Editing a minibinder against a Ni,Fe-hydrogenase maturation factor

The target is a Ni,Fe-hydrogenase maturation factor from candidate phyla bacteria.

Target sequence: MTSNGLLPDLTSGIVIIGIGNLLLKDEGVGVHIIRELEKTTLPEDVSLIDAGTATLDALQMLGNVEKLIVIDAVKGGGKPGTVYKFKPEDIISGDVASISLHQLGFMEALSIVERTGKSFKDITIIGVEPKEIVSGMELSPEIARKIPEIIKLIKKTIREK

Starting binder sequence: MSREEAERIHEHAELLRPLLKYLMKDDSEEMVRRVAEEALRIMGGAITNDEVEAVLDVLIDVYGRLDPRLGRVLERVKAIVLGRRRR

The two are predicted to dock like this:
């Protein structure tokens, strides 16, 4: 029903991408959430991509995507576990100095892929404020407790126009 | 664009990123020229002129949306870099 992060061809419909580094505790939140979503029932036109740290490669595999939902750790100034929902253009309207190298790298990858003629007209970022970005393979308890809320928000976002 | 091309463009965008902080503080012709010279040095390896242009266009796209003044300054850097690469 859904992809497990490696795609033989172009992906279409609704795509949910988890990005981040599983070896750095809360930086891996996007990937952890993909793994949790794999355990749930999703509409047939939803594909899950575990991009890990290979975001450019994952974006290059996309095709006719109606909706792209990106799940990542986002330092937005809130307390650990704060959940953000925003569009890429909302990043652009913010303070450049507060934008992480991680988010800038995603924006650069997106720009590169769009130069190939691809267009991603409906992108939503669901960000989770990290507590710890240090060596470790488990989410902080504060972040782990938010997973059910984040999954509910993702499923709601799938249905939005 | 091949996968390898995209990766080279992304890698070089990352390598040029530190130069942007100088342009954020100083958009004089002298600073623009110095940044263009350093960008040429960084992109002097196995990267084509088309790829060099793509790197600069990606930076203009991303950072020009964040700061329109920086976008205009990067266009000036692009003009110098491409002018020198053609010679």
């Amino acid at each position: 029903m859904t992809s497990n992060g490696l795609l033989p061809d172009l992906t279409s419909g609704i795509v949910i991408i988890g990005i981040g580094n599983l070896l750095l505790k809360d930086e891996g939140v996007g990937v952890h959430i993909i793994r949790e979503l794999e355990k749930t029932t999703l509409p047939e036109d939803v594909s899950l991509i575990d991009a890990g740290t290979a975001t450019l490669d994952a974006l290059q595999m996309l095709g006719n995507v109606e909706k792209l939902i990106v799940i990542d750790a986002v330092k937005g100034g809130g307390k650990p576990g704060t959940v953000y929902k925003f569009k890429p253009e909302d990043i652009i309207s913010g303070d450049v100095a507060s934008i992480s190298l991680h988010q800038l790298g995603f924006m650069e990858a997106l720009s590169i892929v769009e130069r190939t003629g691809k267009s991603f007209k409906d992108i939503t970022i669901i960000g989770v404020e990290p507590k710890e970005i240090v060596s470790g393979m488990e989410l902080s308890p504060e972040i782990a407790r938010k997973i059910p809320e984040i999954i509910k928000l993702i499923k709601k976002t799938i249905r939005e126009k | 664009m091949s996968r390898e091309e995209a990766e080279r463009i992304h890698e070089h965008a990352e390598l040029l990123r530190p130069l942007l902080k100088y342009l954020m503080k100083d958009d004089s012709e002298e600073m623009v020229r110095r940044v263009a010279e350093e960008a040429l040095r960084i992109m002097g390896g196995a990267i084509t002129n088309d790829e060099v242009e793509a790197v600069l266009d990606v930076l203009i796209d991303v950072y020009g949306r964040l700061d329109p003044r920086l976008g205009r300054v990067l266009e000036r850097v692009k003009a110098i870099v491409l002018g020198r690469r053609r010679r």

Every complex described here is a computed model, and every binding outcome is a prediction, not a measurement.

Round 1 edits the starting binder, our initial reference: R to Y at position 3, D to R at 57 and D to L at 61. These edits presumably make its predicted binding far inferior. In the reference, binder R3 forms a salt bridge with target D57, binder D57 forms one with target R115, and binder D61 hydrogen-bonds to target S111. The new side chains cannot make those bonds, and R57 may repel R115, though the variant cannot be placed reliably enough to check.

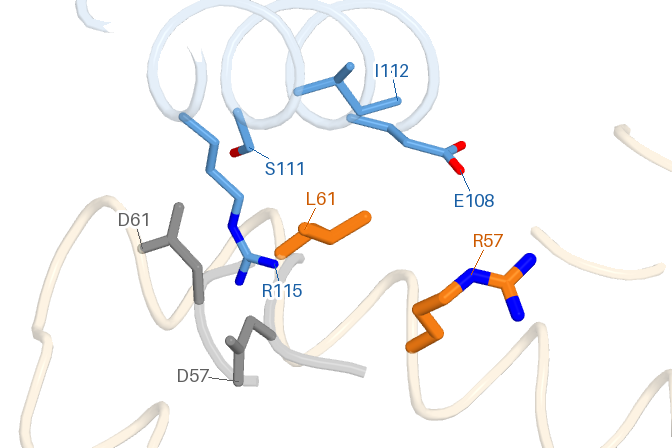
D61L and D57R near target E108, S111, I112 and R115, with old side chains gray, new ones orange and target residues blue. The close-ups each come from a single predicted structure, whose polar contacts are dashed; the text follows the consensus of the predictions, so the two can differ.

Round 2 tries A to I at position 6 and R to Y at 65. In the model, this mutant looks like a step backward. I6 rests against target L56, Q60, I112 and T116, and Y65 hydrogen-bonds to the backbone of target E89, where the old residues hardly reached the target. However, binder H10 loses its hold on target G105, E108 and A109, which may outweigh the gains.

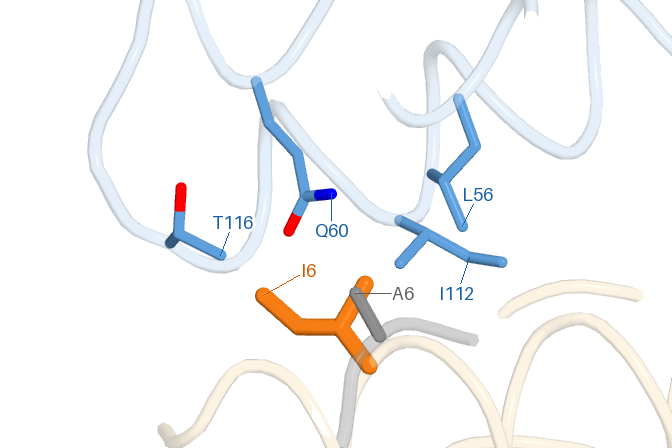
A6I with target L56, Q60, I112 and T116.

Round 3 changes A to R at position 6, E to Q at 7 and D to W at 61. Carrying these edits, the binder is predicted to interact much more weakly than the reference. R6 gains a hydrogen bond to target Q60, while position 7 still only grazes target L56. W61 leans on target M107 and S111 but gives up the hydrogen bond to S111, one possible cause of the drop.

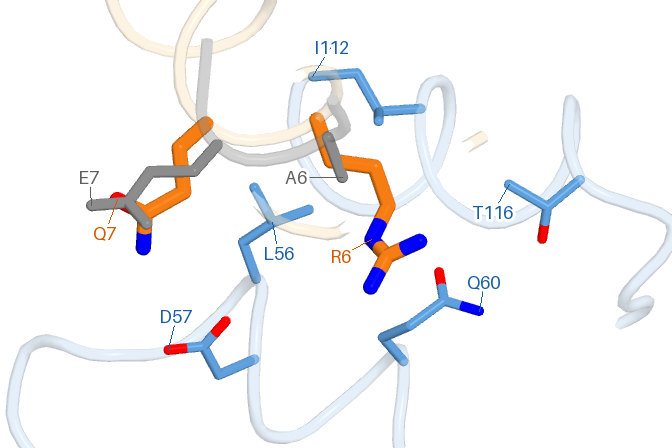
A6R and E7Q with target L56, D57, Q60, I112 and T116.

Round 4 makes M to Q at position 1, I to P at 9 and L to V at 66. The variant loses a great deal of predicted affinity and has no dependable docked position. In the reference, binder M1 and I9 cover target I112, and binder L66 nestles among target I91, I92, V96 and I99. Proline may disrupt the first helix, while polar glutamine and shorter valine could weaken the hydrophobic contacts.

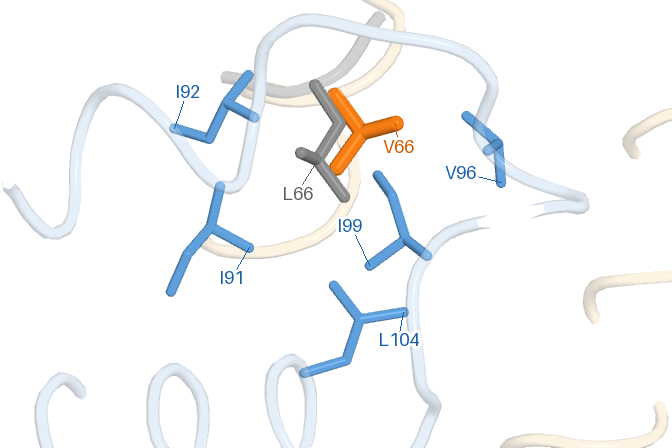
L66V with target I91, I92, V96, I99 and L104.

Round 5 brings A to G at position 13 and E to A at 14. The pair is predicted to be affinity-neutral. Both positions lie on the first helix and only brush target E108, before and after, so trimming them seems to remove little of value. The reference is unchanged.

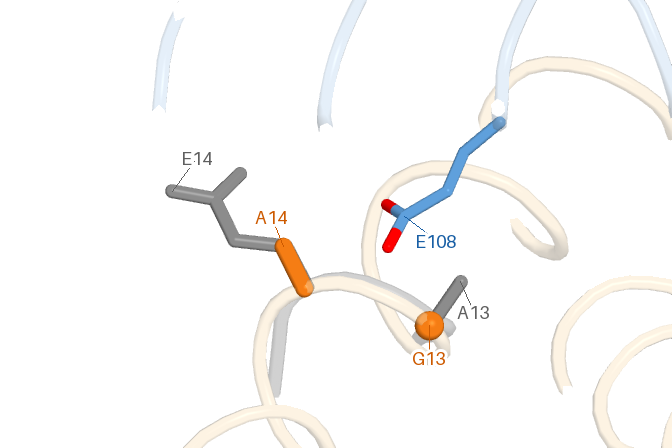
A13G and E14A with target E108.

Round 6 tests A to L at position 54 and V to G at 58, both on the third helix. The resulting binder is presumably far inferior in predicted binding, and its placement is uncertain. Binder V58 normally sits against target E108, S111 and I112; glycine removes that side chain and tends to loosen helices. Leucine also adds bulk near target R115, so either edit could be responsible.

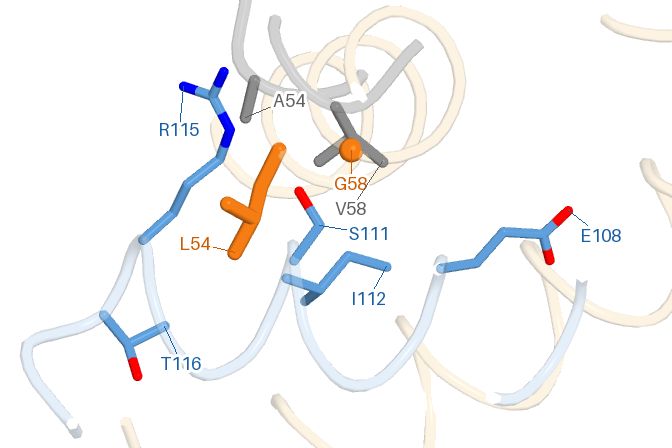
V58G and A54L with target E108, S111, I112, R115 and T116.

Round 7 changes R to P at position 3 and V to I at 58. Computationally, this looks like a setback. I58 keeps valine's contacts and extends to target R115, but P3 forfeits the salt bridge to target D57 and merely skims target Q60. The lost charge pair is a plausible cost, although isoleucine is not tested alone.

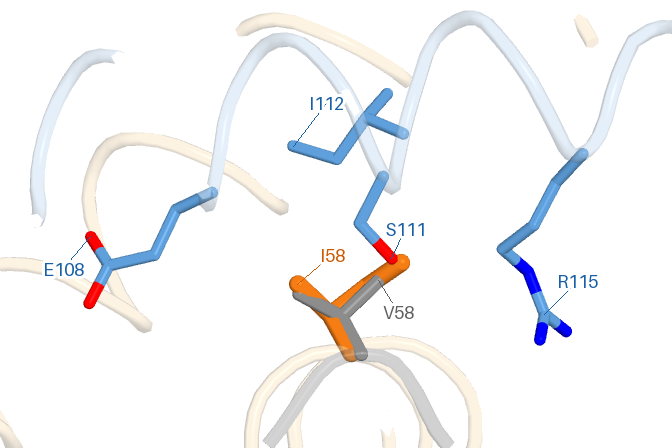
V58I with target E108, S111, I112 and R115.

Round 8 introduces A to Q at position 6, E to H at 7 and D to N at 67. With these edits, the modelled interaction is stronger than the reference's. Where alanine made scant contact, Q6 hydrogen-bonds to target Q60 and lies against target I112 and T116. H7 settles on target L56 and hydrogen-bonds to target D57 and Q60, replacing a glutamate poorly suited to an acidic neighbor. N67 makes no lasting contact.

Elsewhere, binder D61 is no longer close to the like-charged target E114, and binder L66 leaves target V96. The new polar network probably helps, though no edit is isolated. All three carry forward in the new reference.

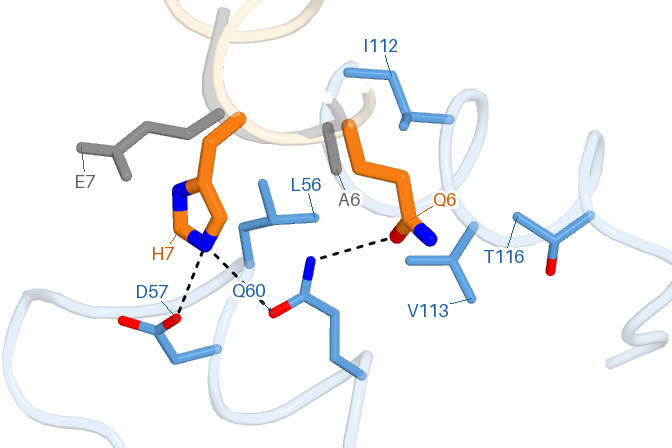
A6Q and E7H with target L56, D57, Q60, I112, V113 and T116.

Round 9 tries I to W at position 9, A to Y at 13 and A to E at 54. Predicted affinity falls sharply, and no trustworthy complex emerges. Binder I9 had rested on target I112, with A13 and A54 just reaching target E108 and R115, respectively. Two large rings on the same helix face may crowd the target helix opposite.

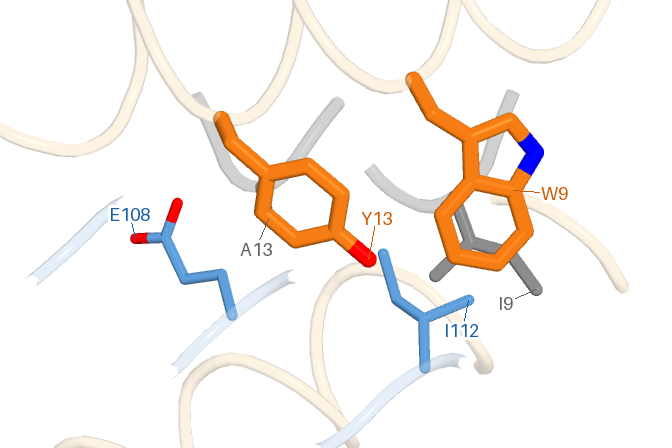
A13Y and I9W with target E108 and I112.

Round 10 makes A to M at position 13, L to M at 59 and L to A at 66. The set is predicted to be strongly affinity-reducing. M13 gains contact with target E108 and I112, while M59 loses a marginal touch on E108. A66 meets target I92 but abandons I91 and I99, suggesting that it is too small for this hydrophobic patch. Binder M1, H10 and V58 also shed contacts.

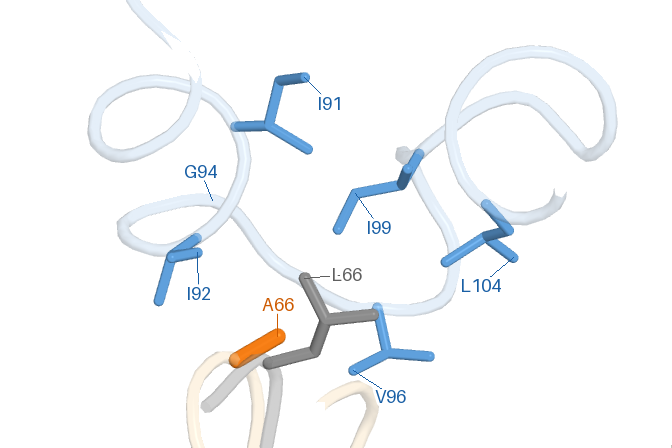
L66A with target I91, I92, G94, V96, I99 and L104.

Round 11 changes D to N at position 57 and D to S at 61. These modest substitutions presumably leave predicted binding far below the reference's, and the model cannot settle on an arrangement. Neutral asparagine cannot keep the salt bridge to target R115, and serine may be too short to hydrogen-bond to target S111. Being polar is apparently not enough for at least one of these positions.

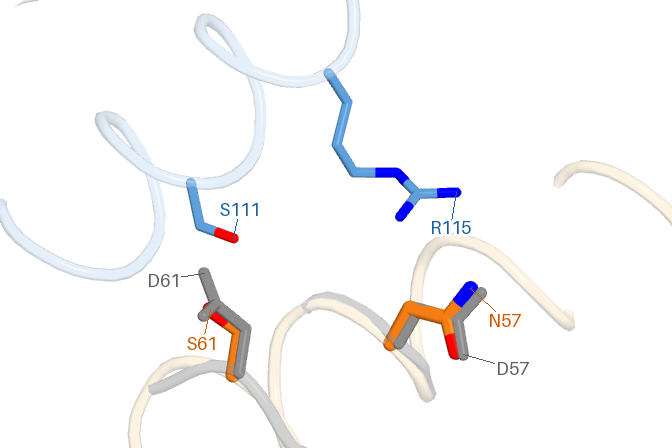
D61S and D57N with target S111 and R115, the variant laid onto the earlier design's pose.

Round 12 tests Q to S at position 6 and L to Y at 59. The prediction looks like a step back. S6 still hydrogen-bonds to target Q60 but loses glutamine's packing against Q60, I112 and T116, while Y59 stays as peripheral as leucine was. Binder H7 and H10 lose their hydrogen bonds to target Q60 and G105, respectively. A hydrogen bond at position 6 may need supporting packing.

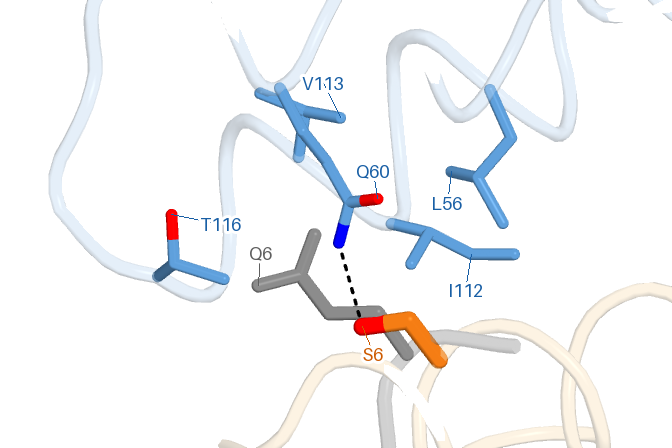
Q6S with target L56, Q60, I112, V113 and T116.

Round 13 introduces M to Q at position 24 and L to I at 66. So edited, the binder is expected to hold the target more tightly than the reference does. M24 had no persistent contact in the reference, whereas Q24 lies against target D95 and V96 and hydrogen-bonds to the V96 backbone. I66 retains target I91 and I99, adds I92 and S93, and forms a backbone-to-backbone hydrogen bond with S93.

Binder N67 now also bonds to the backbone of target S93. Fastening this stretch of the target seems to outweigh binder D61 again approaching target E114. Both edits join the reference.

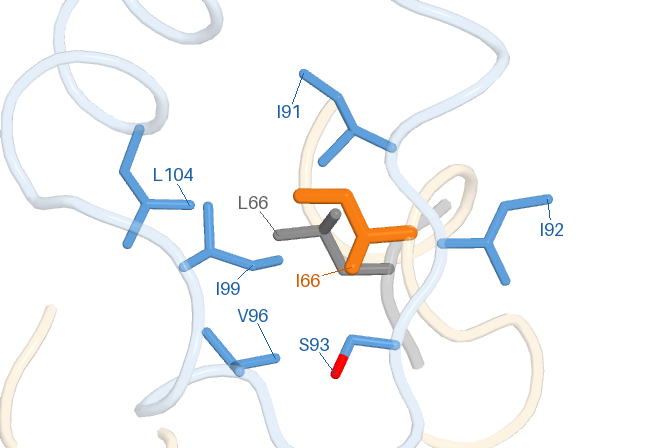
L66I with target I91, I92, S93, V96, I99 and L104.

Round 14 changes Q to V at position 24 and Y to M at 63. This variant loses predicted affinity. V24 cannot supply the side-chain hydrogen bond to target V96 and hardly reaches it. M63 keeps tyrosine's contacts with target V96 and L104 but has no hydroxyl to offer target E108. Binder N67 also releases target S93, so hydrophobic contact alone seems a poor substitute here.

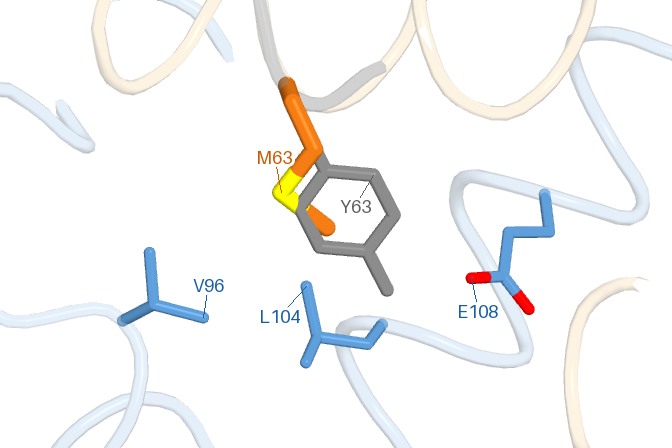
Y63M with target V96, L104 and E108.

Round 15 makes H to N at position 10 and R to Q at 17. The pair is computed to be severely affinity-reducing, with no credible bound arrangement. In the reference, binder H10 fits among target L56, E108, A109 and I112 and hydrogen-bonds to the G105 backbone. Binder R17 lies along target L101 and L104 and forms a salt bridge with E108. The smaller amides probably sacrifice both packing and charge pairing.

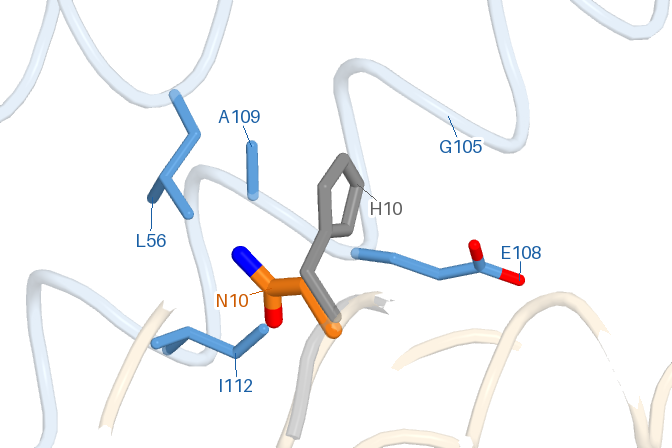
H10N with target L56, G105, E108, A109 and I112, the variant laid onto the earlier design's pose.

The best design overall comes from round 13 and carries A6Q, E7H, M24Q, L66I and D67N. It has a confidently modelled interface and is predicted to bind far better than the starting binder.

Final binder sequence: MSREEQHRIHEHAELLRPLLKYLQKDDSEEMVRRVAEEALRIMGGAITNDEVEAVLDVLIDVYGRINPRLGRVLERVKAIVLGRRRR

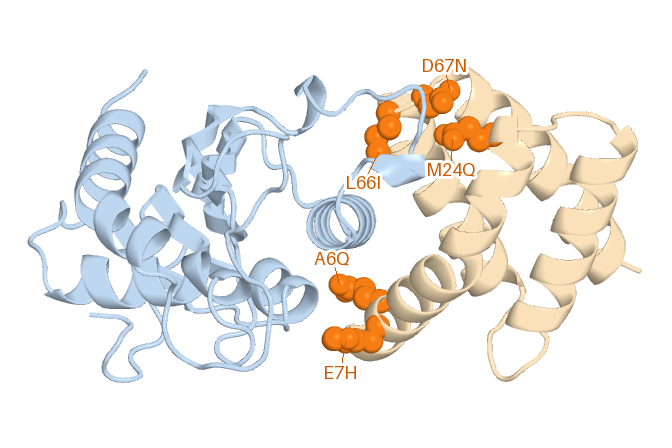
The whole final complex, with the target pale blue, the binder pale orange and side chains that differ from the start as orange spheres.

The predictions favor a binder that grips the target helix around E108 and I112 with both its first and third helices. Binder I9, V58 and V62 provide medium-sized hydrophobic side chains, H10 combines packing with a backbone hydrogen bond, and R17 and Y63 satisfy target E108. Aspartates at binder positions 57 and 61 suit target R115 and S111; every variant replacing either fares far worse in the models, always alongside other edits.

At the edges, the predictions favor side chains that both pack and hydrogen-bond: binder Q6 and H7 at target Q60, and binder Q24 at target V96. Isoleucine at binder position 66 suits target I91, I92 and I99, with neighboring N67 bonding to the target backbone. Because edits come in groups, these preferences remain inferences. The models argue against proline or glycine at helical contact positions, large rings at 9 and 13 together, shrinking position 66, and gaining new contacts at the expense of established hydrogen bonds and salt bridges.